# Varying a nanobody against a helicase

Target helicase sequence: MYIDRNQLFKFLELDLRWPLSVNPGRATGKTFEAINTAYEFAVFKGIQAVYVASGVREMARLEKKYNELQPHVKITTYSMLETYRIGRRFSCIMFDEPSLAIKHGVNGYVSRIARENQCPIIIFGE

Starting nanobody, numbered sequentially along its chain: QVQLVESGGGLVQAEGSLRLSCLVSGDIPSGYSMGWYRQAPGKQREFVARIIGPRFIDYADSVRGRFTISKDNSKKTLYLQMGSLQPEDTAVYYCRLMSRGEYWGQGTQVTVSS

A model of the two together, with the target as the first chain:
């Protein structure tokens, strides 16, 4: 399902305690829309948002590209998120890891993070 | 408090052009984005274009290549240059600023006749 920016922001405002999985169908602009929506939501809430990249190489690429959106959007990885999230509040967390979402039971992991960090969570799949 | 006032709407023939302006008054926080949305009668308000932070520009697919968003920080004004207008572009156009709050203007009507 392709979700435009307005729909994604409205989902975040619902403050759902269950992770929302989305499948954009086409990958064009997915990461741009996710990161920039996270930025808007972060400035709206006054609380940092998180974007979880698929891996260290992607994290590094996105940190360079979107450096100007810091500190409002933190770009990280699954493994780095476990340490980073301790004792922190986030406006939302977005995951770009469709194979991990399926293969490693990310719904259970992500549901635990949702309960512990008490924020909306979006999982982008393919 | 932030206030947004749109102007530049009107009646225009198809294939014509209009330039919308959104004047921002009040204190603008350091983190923000600004954009244009539109709402046709009986339809949901839809995204048109936005500038996120200092330079990240995004357009709805339906207006890409025809509309150009820009801002002039010295005049505290957001612009929407609309070209190649079609009847389906007829709507009330709203300026939006997103920051620690969501702020909307009262809208300006754009009507495109065939």
């Amino acid at each position: 399902m392709y979700i435009d920016r307005n729909q994604l922001f409205k989902f975040l405002e619902l403050d759902l305690r269950w992770p929302l999985s989305v499948n954009p169908g086409r990958a064009t602009g997915k990461t741009f829309e996710a990161i920039n929506t996270a930025y808007e939501f972060a400035v709206f809430k006054g609380i940092q948002a998180v974007y979880v990249a698929s891996g260290v190489r992607e994290m590094a690429r996105l940190e360079k590209k979107y450096n100007e959106l810091q500190p409002h959007v933190k770009i990280t990885t699954y493994s780095m998120l476990e340490t980073y999230r301790i004792g922190r509040r986030f406006s939302c967390i977005m995951f770009d890891e469709p194979s991990l979402a399926i293969k490693h039971g990310v719904n259970g992991y992500v549901s635990r993070i949702a309960r512990e960090n008490q924020c909306p969570i979006i999982i982008f799949g393919e | 408090q932030v206030q947004l006032v749109e102007s530049g709407g009107g009646l225009v023939q198809a294939e014509g052009s209009l330039r919308l302006s959104c004047l921002v008054s009040g204190d603008i926080p350091s983190g923000y984005s600004m954009g244009w949305y539109r709402q046709a009668p009986g339809k949901q308000r839809e995204f048109v274009a936005r500038i996120i932070g200092p330079r990240f520009i995004d357009y709805a697919d339906s207006v890409r290549g025809r509309f150009t968003i820009s801002k002039d920080n010295s005049k505290k004004t957001l612009y929407l240059q609309m070209g190649s207008l079609q009847p389906e572009d007829t709507a009330v156009y709203y300026c939006r600023l997103m920051s620690r709050g969501e702020y909307w203007g009262q809208g300006t009507q754009v009507t495109v006749s065939s």

All structures and binding effects described here came from computation rather than from experiment.

## 1. Positions 31, 56 and 99

The first mutant changed the nanobody's Gly31 to Ala in CDR1, Phe56 to Tyr in CDR2 and Ser99 to Ala in CDR3, and was expected to enhance affinity. Phe56 had rested against target Phe32, Tyr66 and Leu69. Tyrosine left Phe32 but kept the others, adding hydrogen bonds to target Glu68 and the Lys65 backbone. Ala31 only grazed the surface, as glycine had, and Ala99 preserved a backbone hydrogen bond with target Phe44. The new hydroxyl plausibly contributed, though it was not tested alone. This mutant became the current lead.

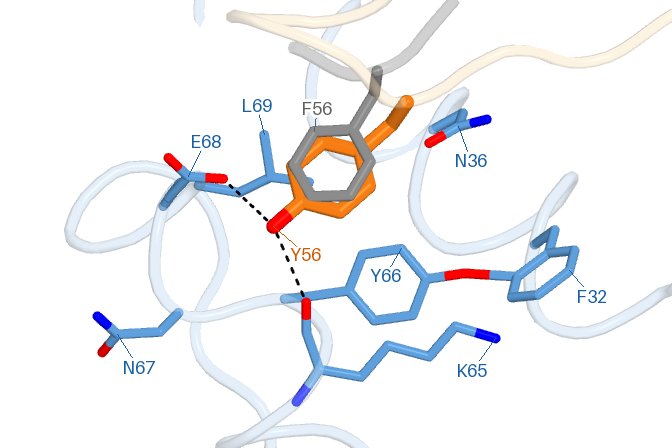
Phe56 to Tyr near target Lys65, Tyr66, Glu68 and Leu69, with the old side chain gray, the new one orange and target residues blue. Only one of the repeated predictions is pictured each time, with dashes for its possible hydrogen bonds; the description keeps to bonds found in a majority of the models.

## 2. Positions 57, 96 and 99

Changing Ile57 to Val, Arg96 to Asp and Ala99 to Ile was predicted to be strongly deleterious. No reliable binding pose emerged. Arg96 in CDR3 had formed a salt bridge with target Glu40, so aspartate may have turned attraction into repulsion.

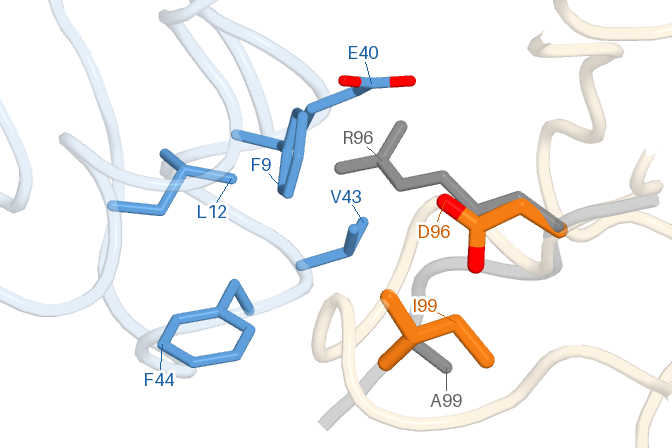
Ala99 to Ile and Arg96 to Asp, overlaid on the earlier pose near target Glu40 and Phe44.

## 3. Positions 56, 57 and 58

Tyr56 to Phe, Ile57 to Ala and Asp58 to Asn, all in CDR2, were together expected to hurt badly. The complex could not be modelled with confidence. Tyr56 lost its hydrogen-bonding hydroxyl, and Asp58, which had bonded to target Asn36, lost its charge. The starting design had accommodated Phe56, so that reversal alone seemed an incomplete explanation.

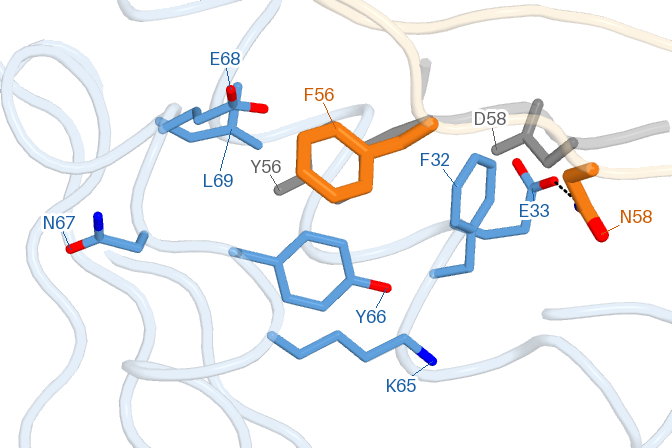
Tyr56 to Phe and Asp58 to Asn near target Phe32, Glu33 and Glu68.

## 4. Positions 30, 31 and 99

A mutant with Ser30 to Asp, Ala31 to Ile and Ala99 to Ser was expected to reduce affinity sharply. Its placement was uncertain. Ser30 had made no lasting contact and Ser99 had been tolerated before, but isoleucine may have crowded target Tyr39, Val43 and His72, which Ala31 only brushed.

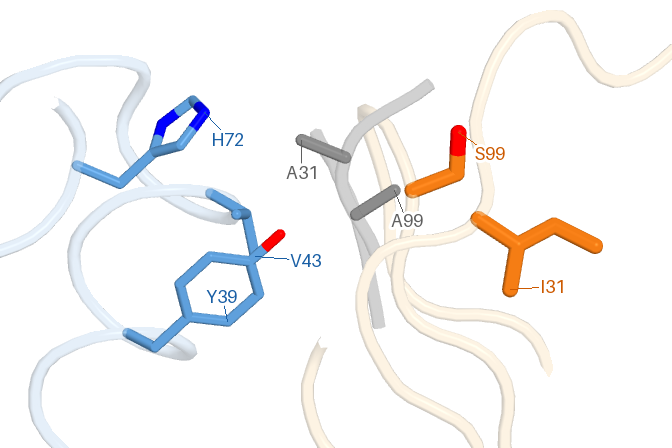
Ala31 to Ile and Ala99 to Ser, overlaid on the earlier pose near target Tyr39, Val43 and His72.

## 5. Position 100

On its own, Arg100 to Met in CDR3 was expected to hurt. Methionine kept the backbone hydrogen bond with target Val43, but lost arginine's bond to the target's Phe44 backbone and its packing against Lys45 and Gly46. Arginine's hydrogen-bond donors probably suited this spot, where a target helix gave way to a loop, better than a nonpolar chain did.

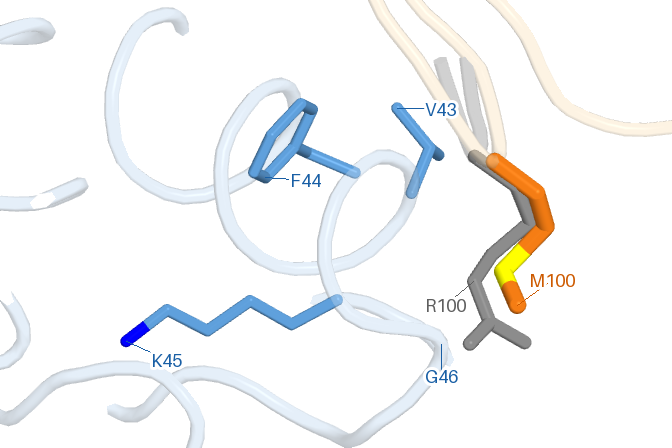
Arg100 to Met beside target Val43, Phe44, Lys45 and Gly46.

## 6. Positions 59, 98 and 99

Tyr59 to Trp, Met98 to Asn and Ala99 to Phe were predicted to be highly deleterious in combination. No dependable pose was found. Tyr59 had no steady partner, whereas Met98 had nestled against target Leu12, Glu40 and Phe44. Short, polar asparagine probably fitted that largely greasy patch poorly, and Phe99 may have strained the adjacent backbone pairing.

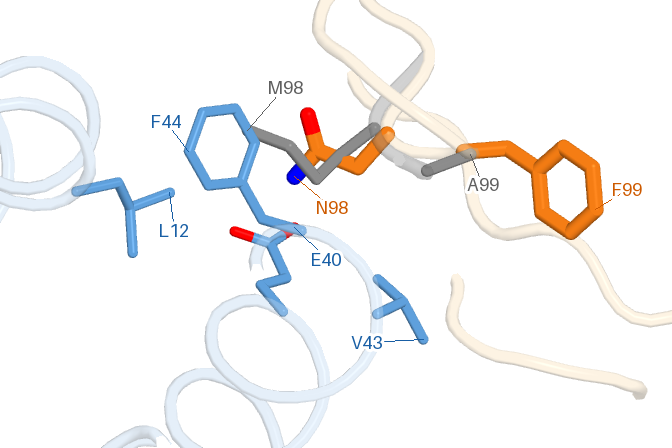
Met98 to Asn and Ala99 to Phe, overlaid on the earlier pose near target Leu12, Glu40 and Phe44.

## 7. Positions 58, 101 and 102

Asp58 to Ser in CDR2, with Gly101 to Ser and Glu102 to Arg in CDR3, was expected to help. Glu102 had sat close to the like-charged target Glu13, whereas arginine formed a salt bridge with it and leaned on target Phe44. Ser58 switched its hydrogen bond from target Asn36 to Glu33, with which the nanobody's Arg50 now formed a salt bridge. Ser101 remained peripheral. Better charge matching was a likely reason for the joint gain, and the mutant became the current lead.

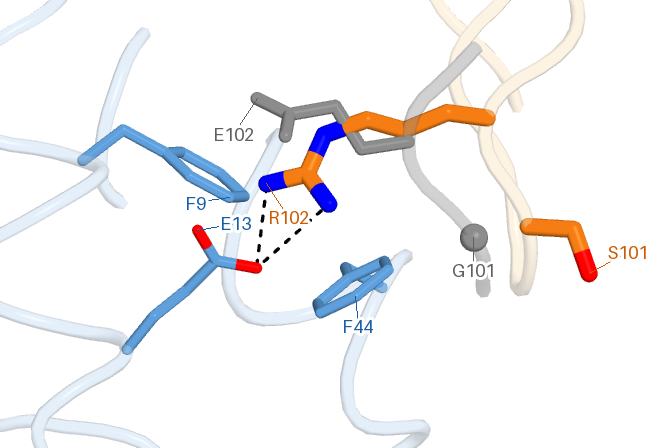
Glu102 to Arg and Gly101 to Ser near target Phe9, Glu13 and Phe44.

## 8. Positions 31, 55 and 101

Combining Ala31 to Val, Arg55 to Leu and Ser101 to His was expected to hurt severely. The nanobody found no convincing position on the target. Leucine could not maintain Arg55's salt bridge with target Glu68, and valine added bulk where Ala31 already touched target Val43. Either could have mattered.

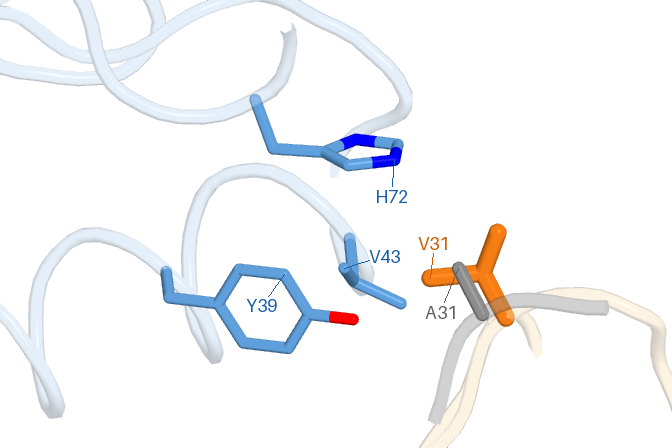
Ala31 to Val, overlaid on the earlier pose near target Tyr39, Val43 and His72.

## 9. Position 100

The single change Arg100 to Phe was expected to reduce affinity greatly. Arginine had lain against target Gly46, and with phenylalanine no trustworthy pose remained. Together with the methionine result, this suggested that the site favored a flexible, polar side chain and tolerated a rigid ring especially poorly.

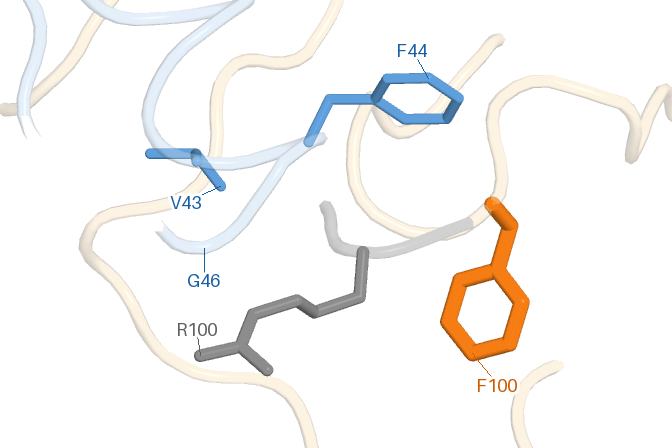
Arg100 to Phe, overlaid on the earlier pose near target Val43, Phe44 and Gly46.

## 10. Positions 56, 96 and 98

Tyr56 to Trp, Arg96 to Asn and Met98 to His were jointly predicted to be very deleterious. The binding mode was left unresolved. Each change disturbed an established contact: tryptophan enlarged a well-packed ring, asparagine removed the charge paired with target Glu40, and histidine brought polarity to target Phe9 and Phe44.

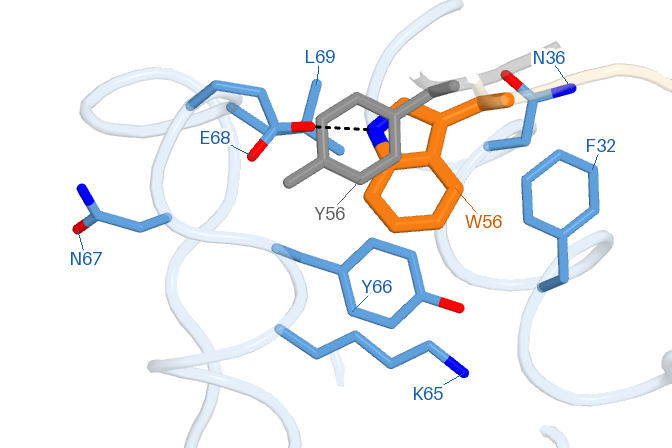
Tyr56 to Trp near target Phe32, Tyr66, Glu68 and Leu69.

## 11. Position 54

Pro54 to Glu, alone in CDR2, was predicted to be beneficial. Proline had simply rested on target Glu68, while Glu54 hydrogen-bonded to it through its own backbone. Neighboring Arg55 gained a hydrogen bond to target Asn67 and packing against Glu68. An acid beside an acid would normally be unfavorable, so the benefit probably came from freeing the backbone NH that proline lacks, or from letting the loop settle. This mutant became the current lead.

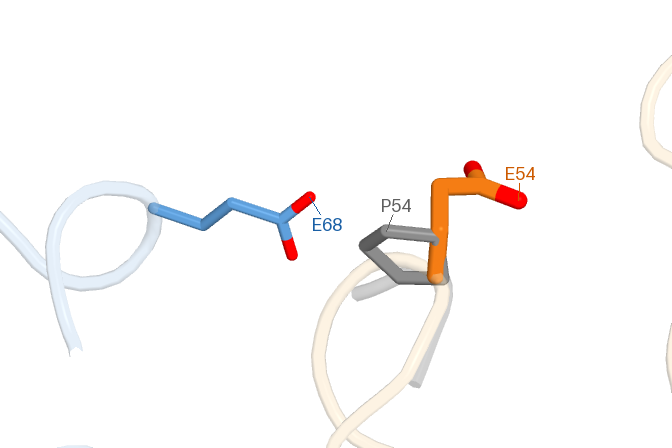
Pro54 to Glu beside target Glu68.

## 12. Positions 56, 58 and 102

Tyr56 to Ile, Ser58 to Asp and Arg102 to Glu were together expected to reduce affinity. Isoleucine still touched target Tyr66 and Leu69, but lost Phe32, Glu68 and the Lys65 backbone bond. Asp58 traded a hydrogen bond with target Glu33 for a salt bridge with target Arg5, while Glu102 made no steady contact. The nanobody's Arg50 also lost its pairing with Glu33. The new bridge apparently could not offset these losses.

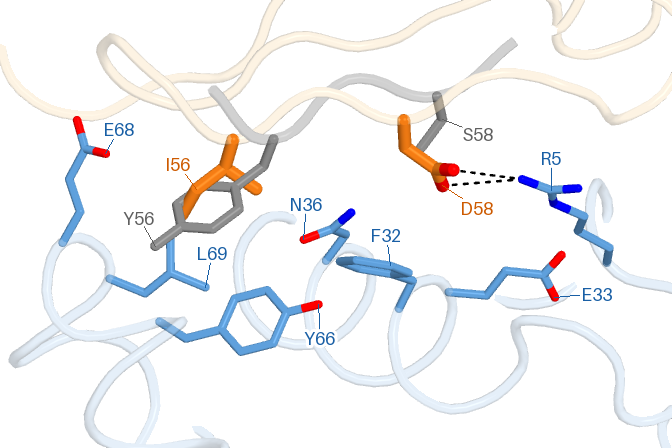
Tyr56 to Ile and Ser58 to Asp near target Arg5, Glu33, Tyr66 and Leu69.

## 13. Positions 56, 100 and 101

The mutant carrying Tyr56 to His, Arg100 to Phe and Ser101 to Gly was expected to hurt considerably. It yielded no credible pose. Phe100 had done the same by itself in an earlier lead, so little could be learned about the smaller ring at 56 or glycine at the marginal position 101.

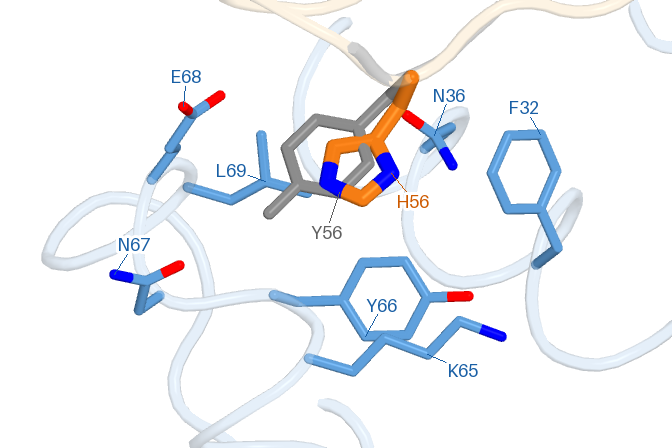
Tyr56 to His, overlaid on the earlier pose near target Phe32, Tyr66 and Leu69.

## 14. Positions 50, 55 and 56

With Arg50 to His, Arg55 to Leu and Tyr56 to Gln, affinity was expected to fall steeply. No well-defined complex resulted. Arg50 had bridged target Glu33 and Glu40, and Arg55 had paired with target Glu68. Removing both charges and the aromatic ring probably stripped CDR2 of much of its grip.

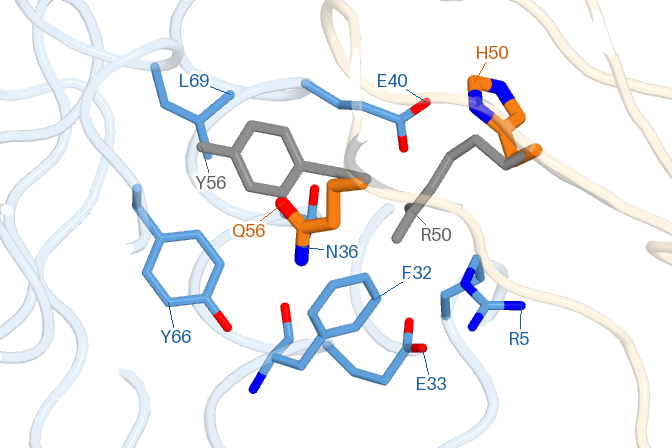
Tyr56 to Gln and Arg50 to His, overlaid on the earlier pose near target Phe32, Glu33 and Glu40.

## 15. Position 53

Gly53 to Ala in CDR2 was predicted to be roughly neutral. Both residues only skimmed target Glu68. Hydrogen bonds from Glu54 to target Glu68 and from Arg55 to target Asn67 disappeared, which cautioned against treating either as essential. The current lead kept glycine.

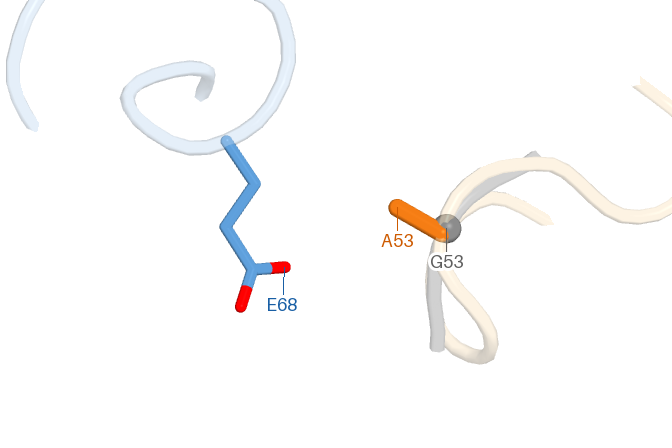
Gly53 to Ala beside target Glu68.

## 16. Positions 32, 33 and 55

Tyr32 to Arg and Ser33 to Arg in CDR1, plus Arg55 to Asn, were predicted to be markedly deleterious. The nanobody could not be placed reliably. Tyr32 had lightly touched target Tyr39 and Val43, and Ser33 had hydrogen-bonded to target Glu40. Arginine matched that acid in charge but may have been too large, while Asn55 gave up the salt bridge with target Glu68.

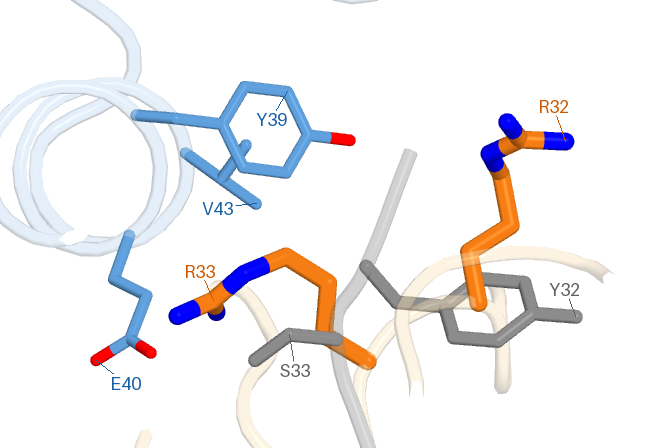
Ser33 to Arg and Tyr32 to Arg near target Tyr39, Glu40 and Val43.

## 17. Positions 56, 100 and 102

A large loss of affinity was expected from Tyr56 to Arg, Arg100 to Trp and Arg102 to Met. The pose was again uncertain. These changes put a charge against target Phe32 and Leu69, placed a ring where phenylalanine had fared poorly, and removed the charge paired with target Glu13. Their separate costs remained unknown.

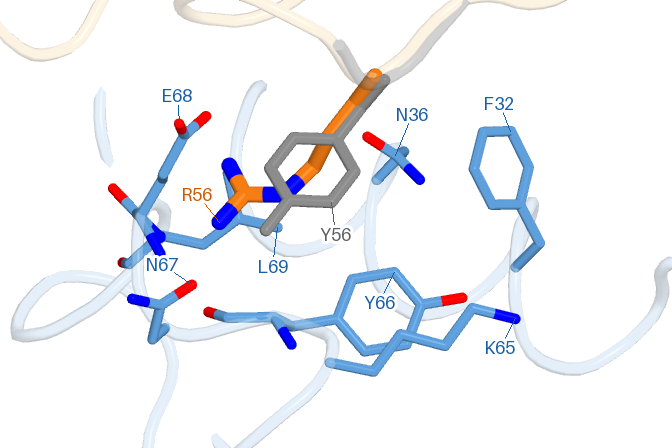
Tyr56 to Arg, overlaid on the earlier pose near target Phe32, Tyr66 and Leu69.

## 18. Positions 52, 57 and 102

Ile52 to Leu, Ile57 to Val and Arg102 to Leu were expected to hurt substantially. Here a pose survived: Leu52 still packed against target Asn36 and Tyr39, and Val57 stayed marginal. Leu102 touched target Glu13 without a salt bridge and lost target Phe44. That may have contributed, but the contacts did not fully explain so large a drop.

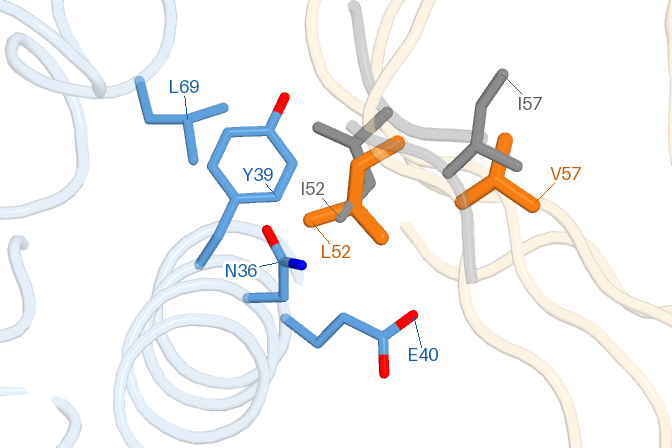
Ile52 to Leu and Ile57 to Val near target Asn36, Tyr39 and Leu69.

## What the predictions favor

Mutant 11 was the best overall, differing from the start by Ala31, Glu54, Tyr56, Ser58, Ala99, Ser101 and Arg102. It was predicted to bind far better than the starting nanobody, with moderate confidence in the interface.

Final sequence: QVQLVESGGGLVQAEGSLRLSCLVSGDIPSAYSMGWYRQAPGKQREFVARIIGERYISYADSVRGRFTISKDNSKKTLYLQMGSLQPEDTAVYYCRLMARSRYWGQGTQVTVSS

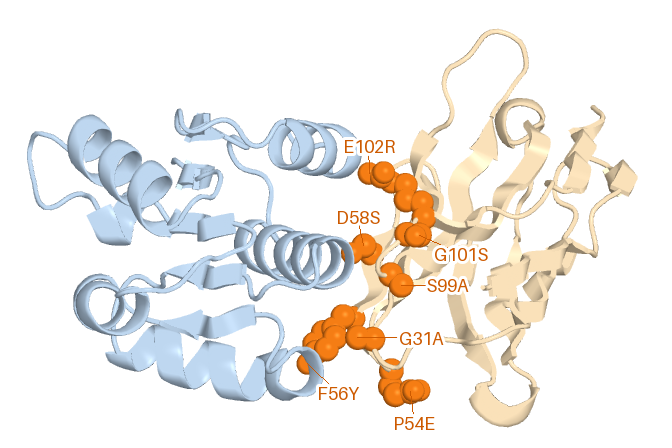
The final complex, with the target pale blue, the nanobody pale orange and side chains that differ from the start as orange spheres.

The predictions favored arginines facing the target's acids: nanobody Arg50 for Glu33 and Glu40, Arg96 for Glu40, Arg55 for Glu68 and Arg102 for Glu13. Small hydroxyl-bearing Ser33 and Ser58 complemented them at target Glu40 and Glu33.

Packing came from nanobody Ile52 against target Asn36 and Tyr39, Met98 against target Phe9 and Phe44, and Tyr56, which combined a ring for the target's Phe32, Tyr66 and Leu69 with a hydrogen bond to its Lys65 backbone. Single changes gave the clearest evidence, favoring glutamate over proline at 54 and arginine over methionine or phenylalanine at 100.

The predictions argued against nonpolar residues at 100 and, less directly because the changes came in groups, against added bulk at 31, 33 or 99, polar replacements for Met98, and removing or reversing the charges that met the target's glutamates.